Interviewer: The target is a MarR family transcriptional regulator from Alphaproteobacteria: MSFKLDDFLPYQLSTASNAVSDLIASEYKSRFGLKIPEWRVMAILGSRGASTQRHLVEATLMDKVTVNRAVKTLVDRALLVRSPNSSDGRSHHLMLSVTGRDLYDQIMPAAQAMEKKIMAVLSADELAQLSAILAKVKQSADEIAGS

The starting design is a 65-residue minibinder: SEIKDRFYEFVFQYLSKRNAKSKEEFKKAMKEAKKLLREKAKKSGNEKEAEEVIKDLDEYFKKYQ

In silico complex, binder last:
């Protein structure tokens, strides 16, 4: 029985995720000069409020180096405020600056409009089913990793 | 210190919830956050740590005004 990559579900998940992320990124990359990791950090801070770098790593599912680089870029652009505390074993606290909040408020509605366009091919029932199926698959993977 | 980290968390959570849209709104929110932090620290006997955090925040924001 020969292996067909196009039938391999992890591959299908990756290609769909990349296609969706690239279209959403078109709403902020050229207009605001933000890379995907930078937007993901901003999106967490804008939707959940202040956070630590540790929590950002967990929430974005990006590696620590990628998160740290994105945070540095956003701080250098004055889009984030970072606490002065740099104690060993502790993460800095981060929040959107006034300018960063303004930028988030411009991008998030456009990103949500693009999500709606992409998902318009699905009925409301199909969209709910997709959400539930993705959660089941993630939970199964998490349980296997913890065993 | 763990106490100072909790105080930074308190201030940043307060400020982020205020969603300041201007420099003036941010300054007002910061003034309120410092007042609340001092009250919190007085109840727990941690006034020194609170004043250290407030001093650090004042210096940080003065540089980037």
């Amino acid at each position: 029985m020969s292996f067909k990559l196009d039938d391999f579900l992890p591959y299908q998940l990756s290609t769909a995720s990349n296609a969706v992320s690239d279209l959403i990124a078109s709403e902020y990359k050229s207009r605001f000069g933000l890379k995907i990791p930078e937007w993901r950090v901003m999106a967490i801070l804008g939707s959940r409020g202040a956070s630590t770098q540790r929590h950002l790593v967990e929430a974005t599912l990006m590696d620590k180096v990628t998160v740290n680089r994105a945070v540095k870029t956003l701080v250098d652009r004055a889009l984030l405020v970072r606490s002065p505390n740099s104690s060993d074993g502790r993460s800095h606290h981060l929040m959107l600056s006034v300018t960063g909040r303004d930028l988030y408020d411009q991008i998030m509605p456009a990103a949500q409009a693009m999500e709606k366009k992409i998902m318009a091919v699905l009925s409301a029932d199909e969209l709910a089913q997709l959400s539930a199926i993705l959660a089941k698959v993630k939970q199964s993977a998490d349980e296997i990793a913890g065993s | 210190s763990e106490i100072k980290d909790r105080f930074y968390e308190f201030v940043f959570q307060y400020l982020s919830k205020r969603n300041a849209k201007s420099k003036e709104e941010f300054k007002k929110a910061m003034k309120e956050a410092k007042k609340l932090l001092r009250e919190k620290a007085k109840k727990s006997g941690n006034e020194k740590e609170a004043e250290e955090v407030i001093k650090d925040l004042d210096e940080y924001f003065k540089k980037y005004q």

How does it sit?

Designer: Every structure and outcome here is a computed prediction, untested by experiment. The binder's first helix lies across the target's strands, setting F12 against target V81, R82, S83, H93, L94 and M95. In the following loop, N19 hydrogen-bonds to target R101 and K21 forms a salt bridge with target D105. The second helix meets target V98, and the third covers target V81 and P84. Each round is compared with the reference, the best design so far.

Interviewer: What do F7→L, Q13→E and A20→I do to the binder?

Designer: Together they are predicted to impair binding. Q13 hydrogen-bonds to the backbone of target A50, A20 grazes target V98, and F7 has no steady contact. The variant has no reliable placement. Glutamate cannot donate a hydrogen bond as glutamine can, which may matter, but no change is isolated.

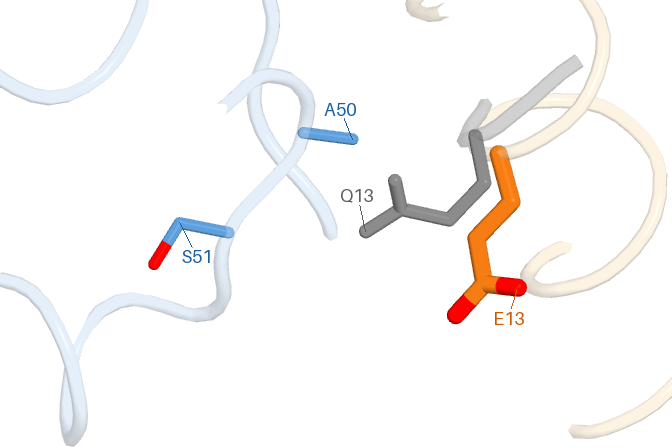
Q13→E beside target A50 and S51, with the old side chain gray, the new one orange and target residues blue. The close-ups each come from a single predicted structure, whose polar contacts are dashed; only those that persist from model to model count as bonds in the text.

Interviewer: And S1→E with F12→W?

Designer: That pair is predicted to impair binding greatly. S1 only brushes target S87, whereas F12 sits mid-interface. Tryptophan may be too bulky there, though the model cannot place this variant with confidence.

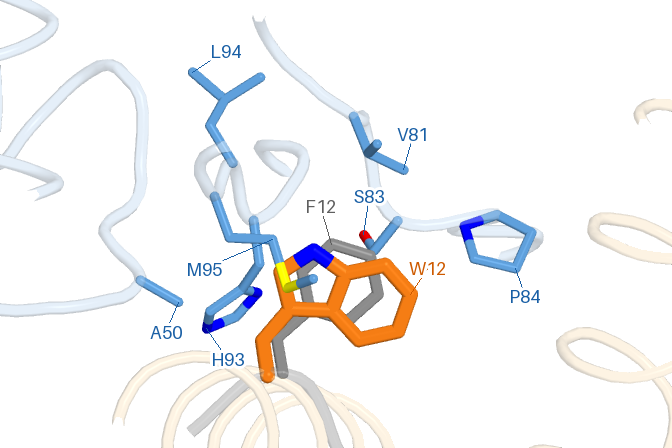
F12→W among target V81, H93 and M95.

Interviewer: What about F12→Y alone?

Designer: It too is predicted to impair binding greatly, leaving no dependable pose. Tyrosine adds just a hydroxyl, so the site around target H93 and M95 probably lacks the room or a polar partner for it.

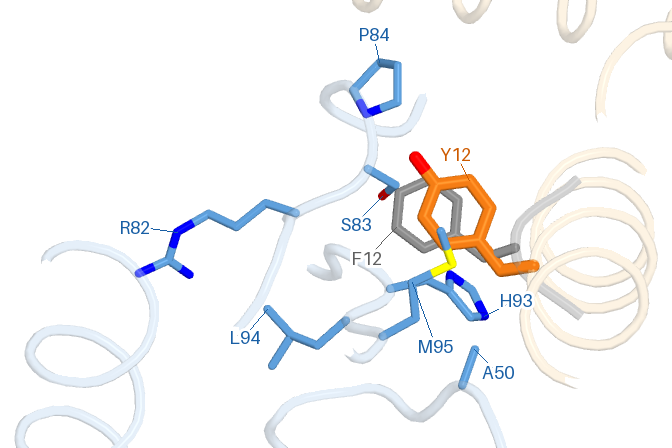
F12→Y among target S83, H93 and M95.

Interviewer: A helical turn along, how does L15→F fare?

Designer: The change is predicted to impair binding severely. L15 rests on target M95, and with phenylalanine the placement becomes uncertain. A rigid ring may not fit where the smaller leucine does.

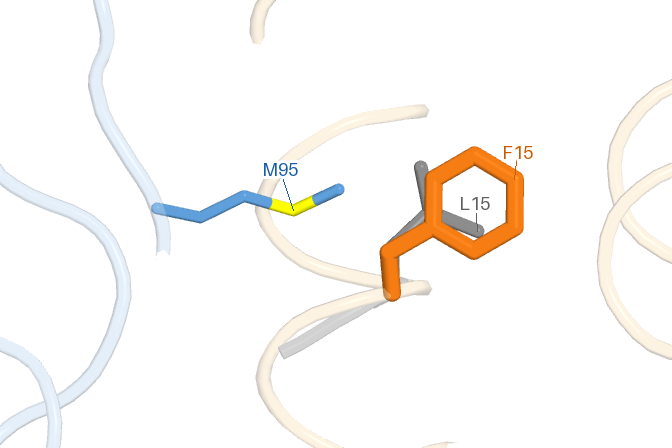
L15→F beside target M95.

Interviewer: Suppose F12→L comes with Y60→L?

Designer: This is predicted to impair binding sharply, with no trustworthy pose. Both the central ring and the third-helix ring against target V81 and P84 are gone. Leucines may cover too little surface, but the two effects cannot be separated.

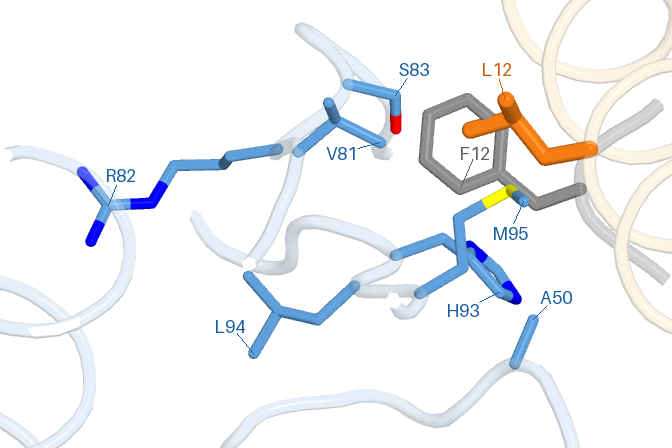
F12→L among target V81, H93 and M95.

Interviewer: What happens with N19→K in the loop?

Designer: It is predicted to improve binding, and this becomes the reference. Asparagine's hydrogen bond to target R101 gives way to lysine packing against that arginine. Two positive charges now lie close together, so the contacts do not readily explain the gain.

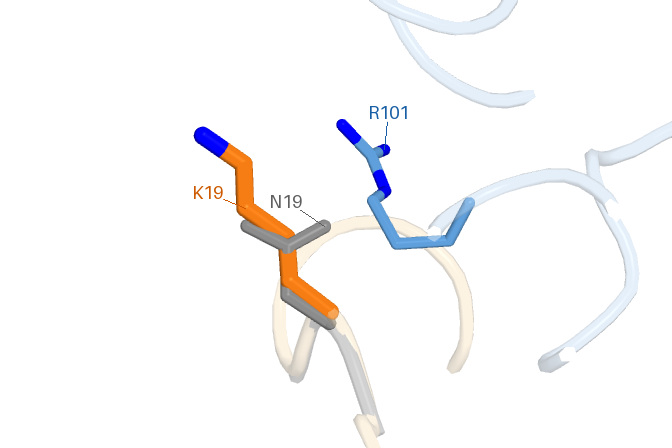
N19→K beside target R101.

Interviewer: How about Y8→I, E9→N and S22→F?

Designer: The trio is predicted to impair binding greatly. In the reference, Y8 lies against target S83, P84 and H93, E9 also meets that histidine, and S22 skims target V98. The variant finds no convincing position. Losing the broad tyrosine ring is one plausible cause.

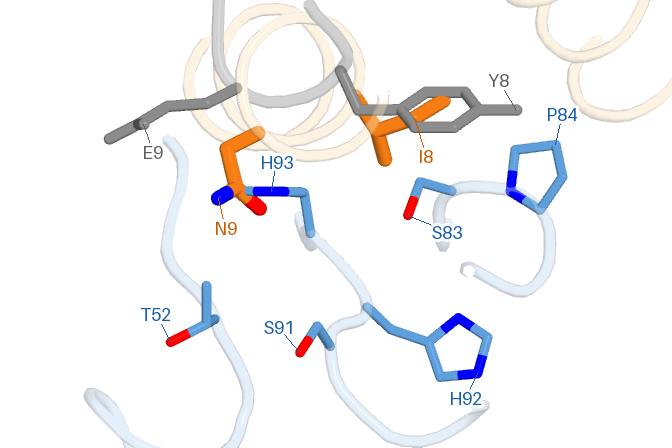
Y8→I and E9→N, overlaid on the earlier design's pose, near target S83, P84 and H93.

Interviewer: Back in the loop, K21→I?

Designer: That is predicted to impair binding severely, and the pose becomes unreliable. In this reference K21 only grazes target V98, so its contacts offer little explanation. A branched, nonpolar residue may suit the loop poorly.

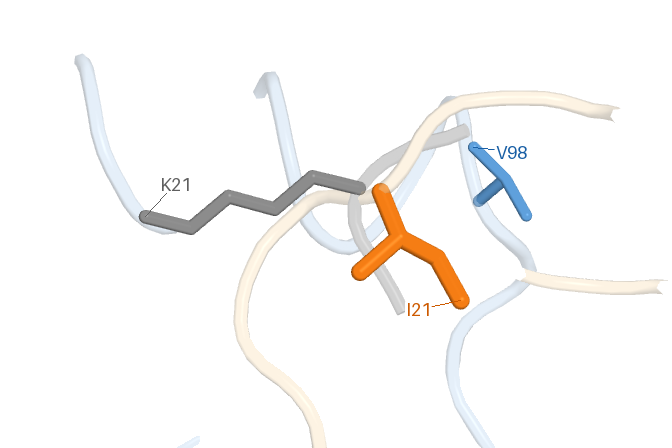
K21→I beside target V98.

Interviewer: And next door, A20→H?

Designer: Histidine is also predicted to impair binding greatly. Alanine lightly touches target V98 and R101, while its replacement cannot be placed reliably. Perhaps this loop position has room only for something small, which would also fit the earlier round containing A20→I.

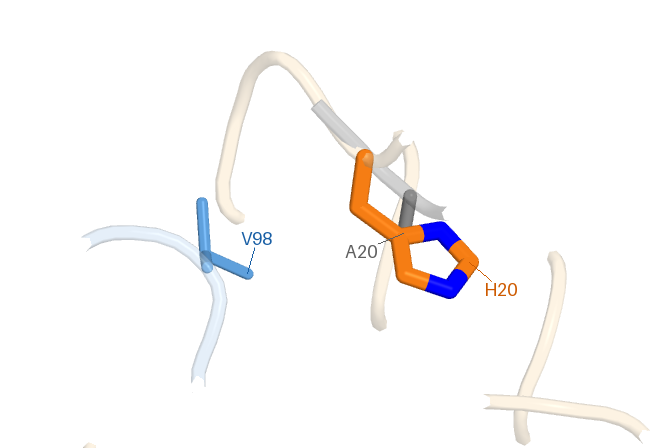
A20→H beside target V98.

Interviewer: What comes of E9→R with Y60→V?

Designer: They are predicted to improve binding, and both carry forward. R9 lies against target H93 as glutamate does. V60 keeps target P84 but gives up tyrosine's contacts with target V81 and R82, including a backbone hydrogen bond. Elsewhere, binder Y64 gains packing against target A78 and a hydrogen bond to the backbone of target L80, while binder Q13 loses its bond to target A50. The binder may settle differently, though neither change can take sole credit.

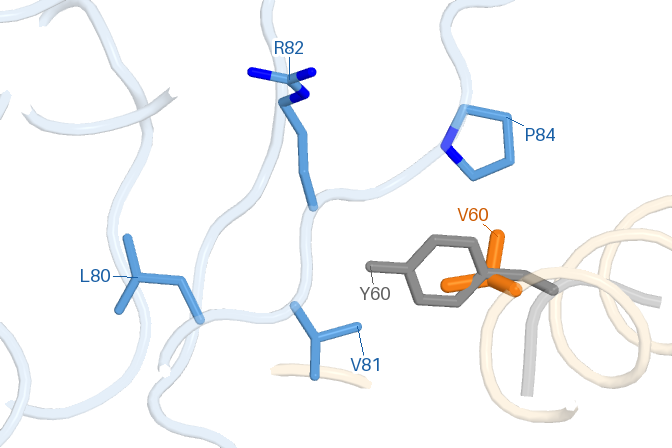
Y60→V near target L80, V81, R82 and P84.

Interviewer: What does K4→F do?

Designer: It is predicted to impair binding. Neither residue at this first-helix position touches the target steadily, so contacts do not explain it. Lysine may simply suit a solvent-facing site better.

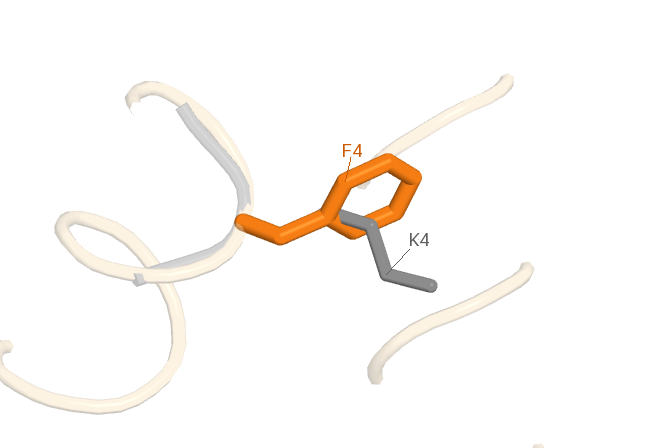
K4→F, with no target residue close enough to draw.

Interviewer: And R6→E with D56→E?

Designer: This pair is predicted to improve binding and joins the reference. Position 6 stays off the interface, and position 56 just brushes target P84 before and after. Glutamate favors helices more than aspartate does, which might help, but the contacts reveal no cause.

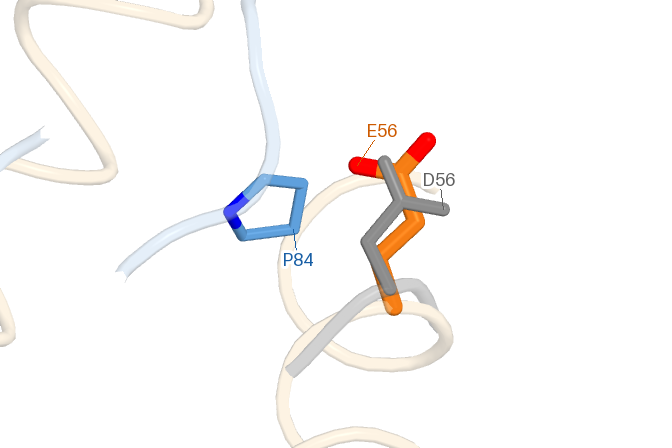
D56→E beside target P84.

Interviewer: What if R9→K accompanies the reversal E56→D?

Designer: Those changes are predicted to impair binding. K9 still meets target H93, and D56 still grazes target P84. Binder K63 loses a hydrogen bond to the backbone of target V75, and the charge of binder K19 no longer sits near target R101. A subtle shift is possible, with either change responsible.

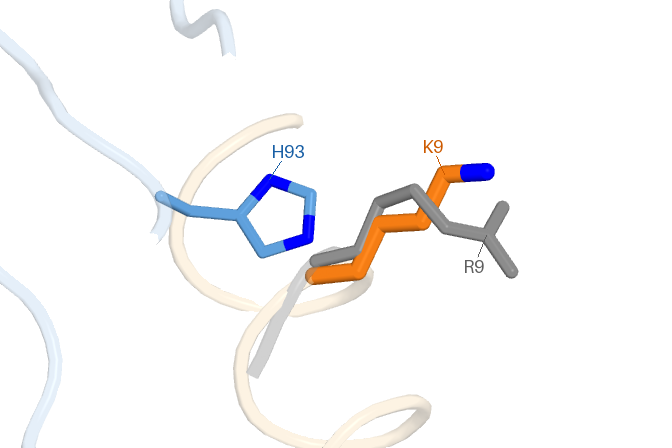
R9→K beside target H93.

Interviewer: How do Q13→N, M30→L and Y64→H fare?

Designer: Together they are predicted to improve binding, so all are kept. Position 13 still skims target A50, and position 30, in the second helix, has no steady contact either way. H64 retains target A78, V81 and S97 but loses target L80, and binder K63 loses its bond to target V75. Meanwhile, binder E2 gains a salt bridge to target R90, binder D5 packs against that arginine, and binder S16 reaches target M95. These first-helix gains may outweigh the losses.

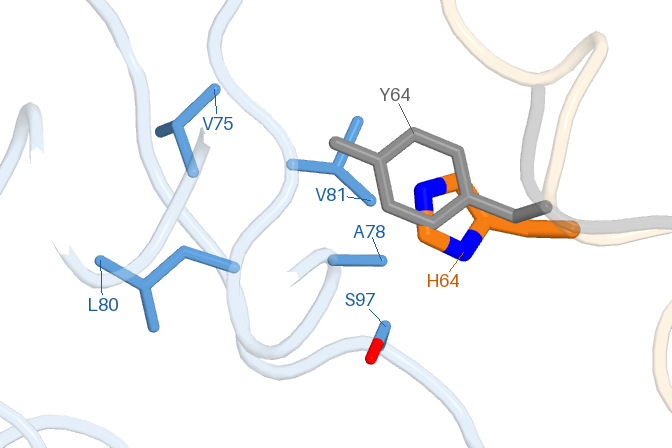
Y64→H near target A78, L80, V81 and S97.

Interviewer: What about D5→T with F12→L?

Designer: The combination is predicted to impair binding greatly, with no reliable placement. D5 touches target R90 and hydrogen-bonds to target H93, while F12 fills the central site. Losing either the carboxylate or the ring could be costly.

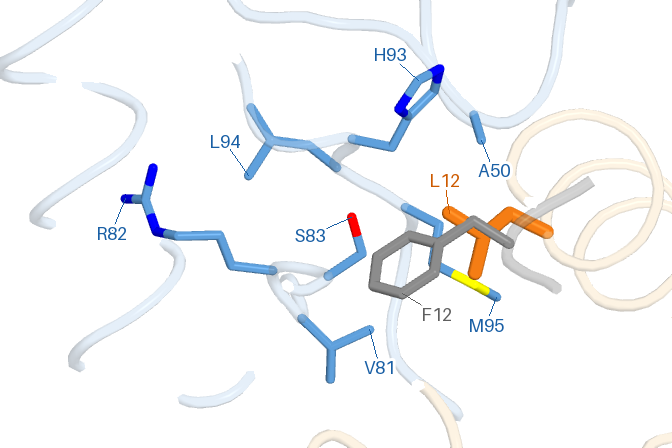
F12→L among target V81, H93 and M95.

Interviewer: How does K4→F behave on this reference?

Designer: Again it is predicted to impair binding. Position 4 remains without a steady partner, but binder D5 loses its packing against target R90, as does binder H64 against target A78, suggesting an indirect effect.

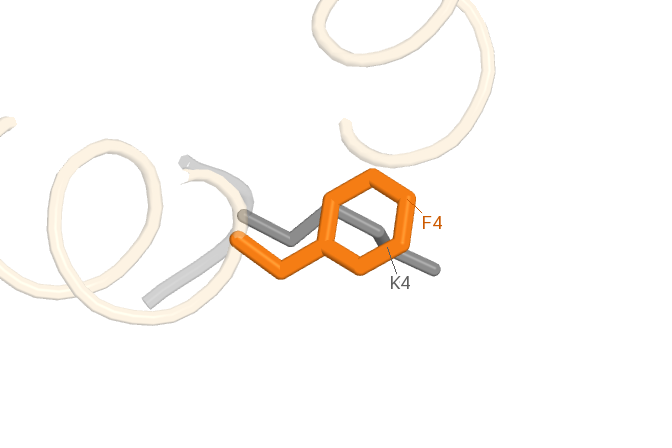
K4→F, with no target residue within drawing range.

Interviewer: And Y8→N with F12→I?

Designer: They are predicted to impair binding severely, and no credible pose emerges. Both original rings touch target S83 and H93, and smaller side chains probably leave that surface poorly covered.

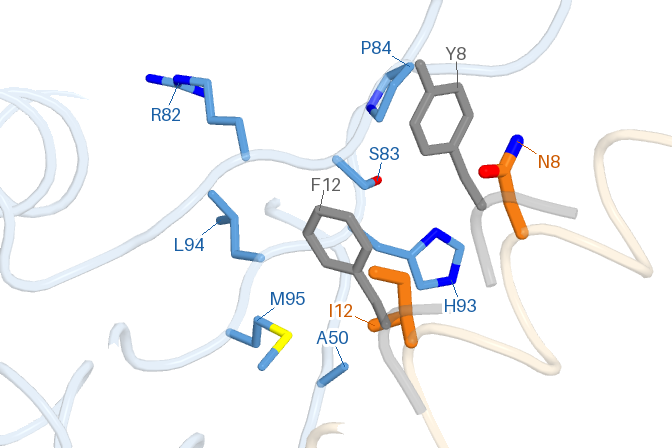
F12→I and Y8→N near target S83, P84, H93 and M95.

Interviewer: What of F26→S with F61→P?

Designer: This round is predicted to impair binding greatly, leaving the placement uncertain. F26 rests on target V98, and F61 on target V81 and M95. The changes remove hydrophobic surface, and proline may also distort the third helix.

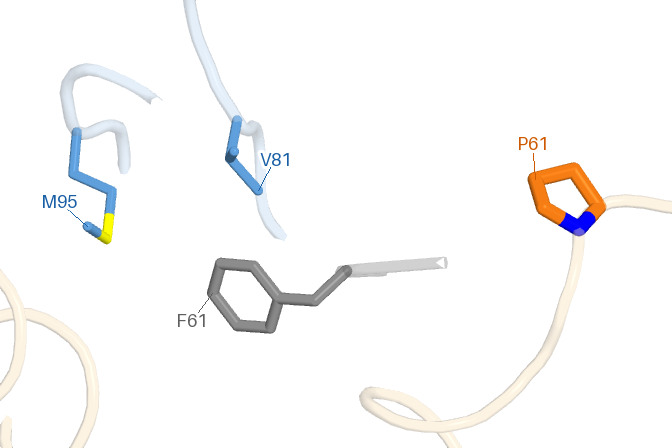
F61→P, overlaid on the earlier design's pose, near target V81 and M95.

Interviewer: Which design comes out best?

Designer: The one carrying R6→E, E9→R, Q13→N, N19→K, M30→L, D56→E, Y60→V and Y64→H, a set predicted to improve binding greatly over the start. Its modelled interface is confident, and its sequence is: SEIKDEFYRFVFNYLSKRKAKSKEEFKKALKEAKKLLREKAKKSGNEKEAEEVIKELDEVFKKHQ

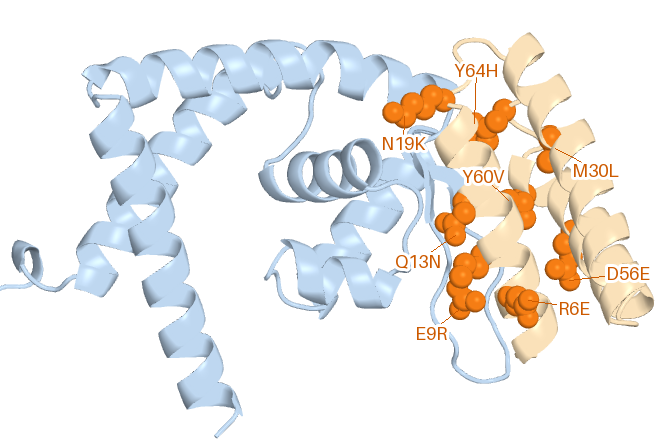
The final complex, with the target pale blue, the binder pale orange and side chains that differ from the start as orange spheres.

Interviewer: So what does this target want from a binder?

Designer: The predictions favor phenylalanine at binder position 12, against the target's strands, and leucine at 15, against target M95. Rings at 8, 26 and 61 also appear useful, though that evidence comes from combined changes. Around this core, the favored design sets acidic E2 and D5 by target R90, R9 on target H93, and K19 along target R101, with S16 hydrogen-bonding to the backbone of target A50. Compact V60 meets target P84, and H64 meets target A78, V81 and S97. The predictions argue against enlarging or shrinking F12, putting phenylalanine at 4 or 15, adding bulk at 20, or placing isoleucine at 21.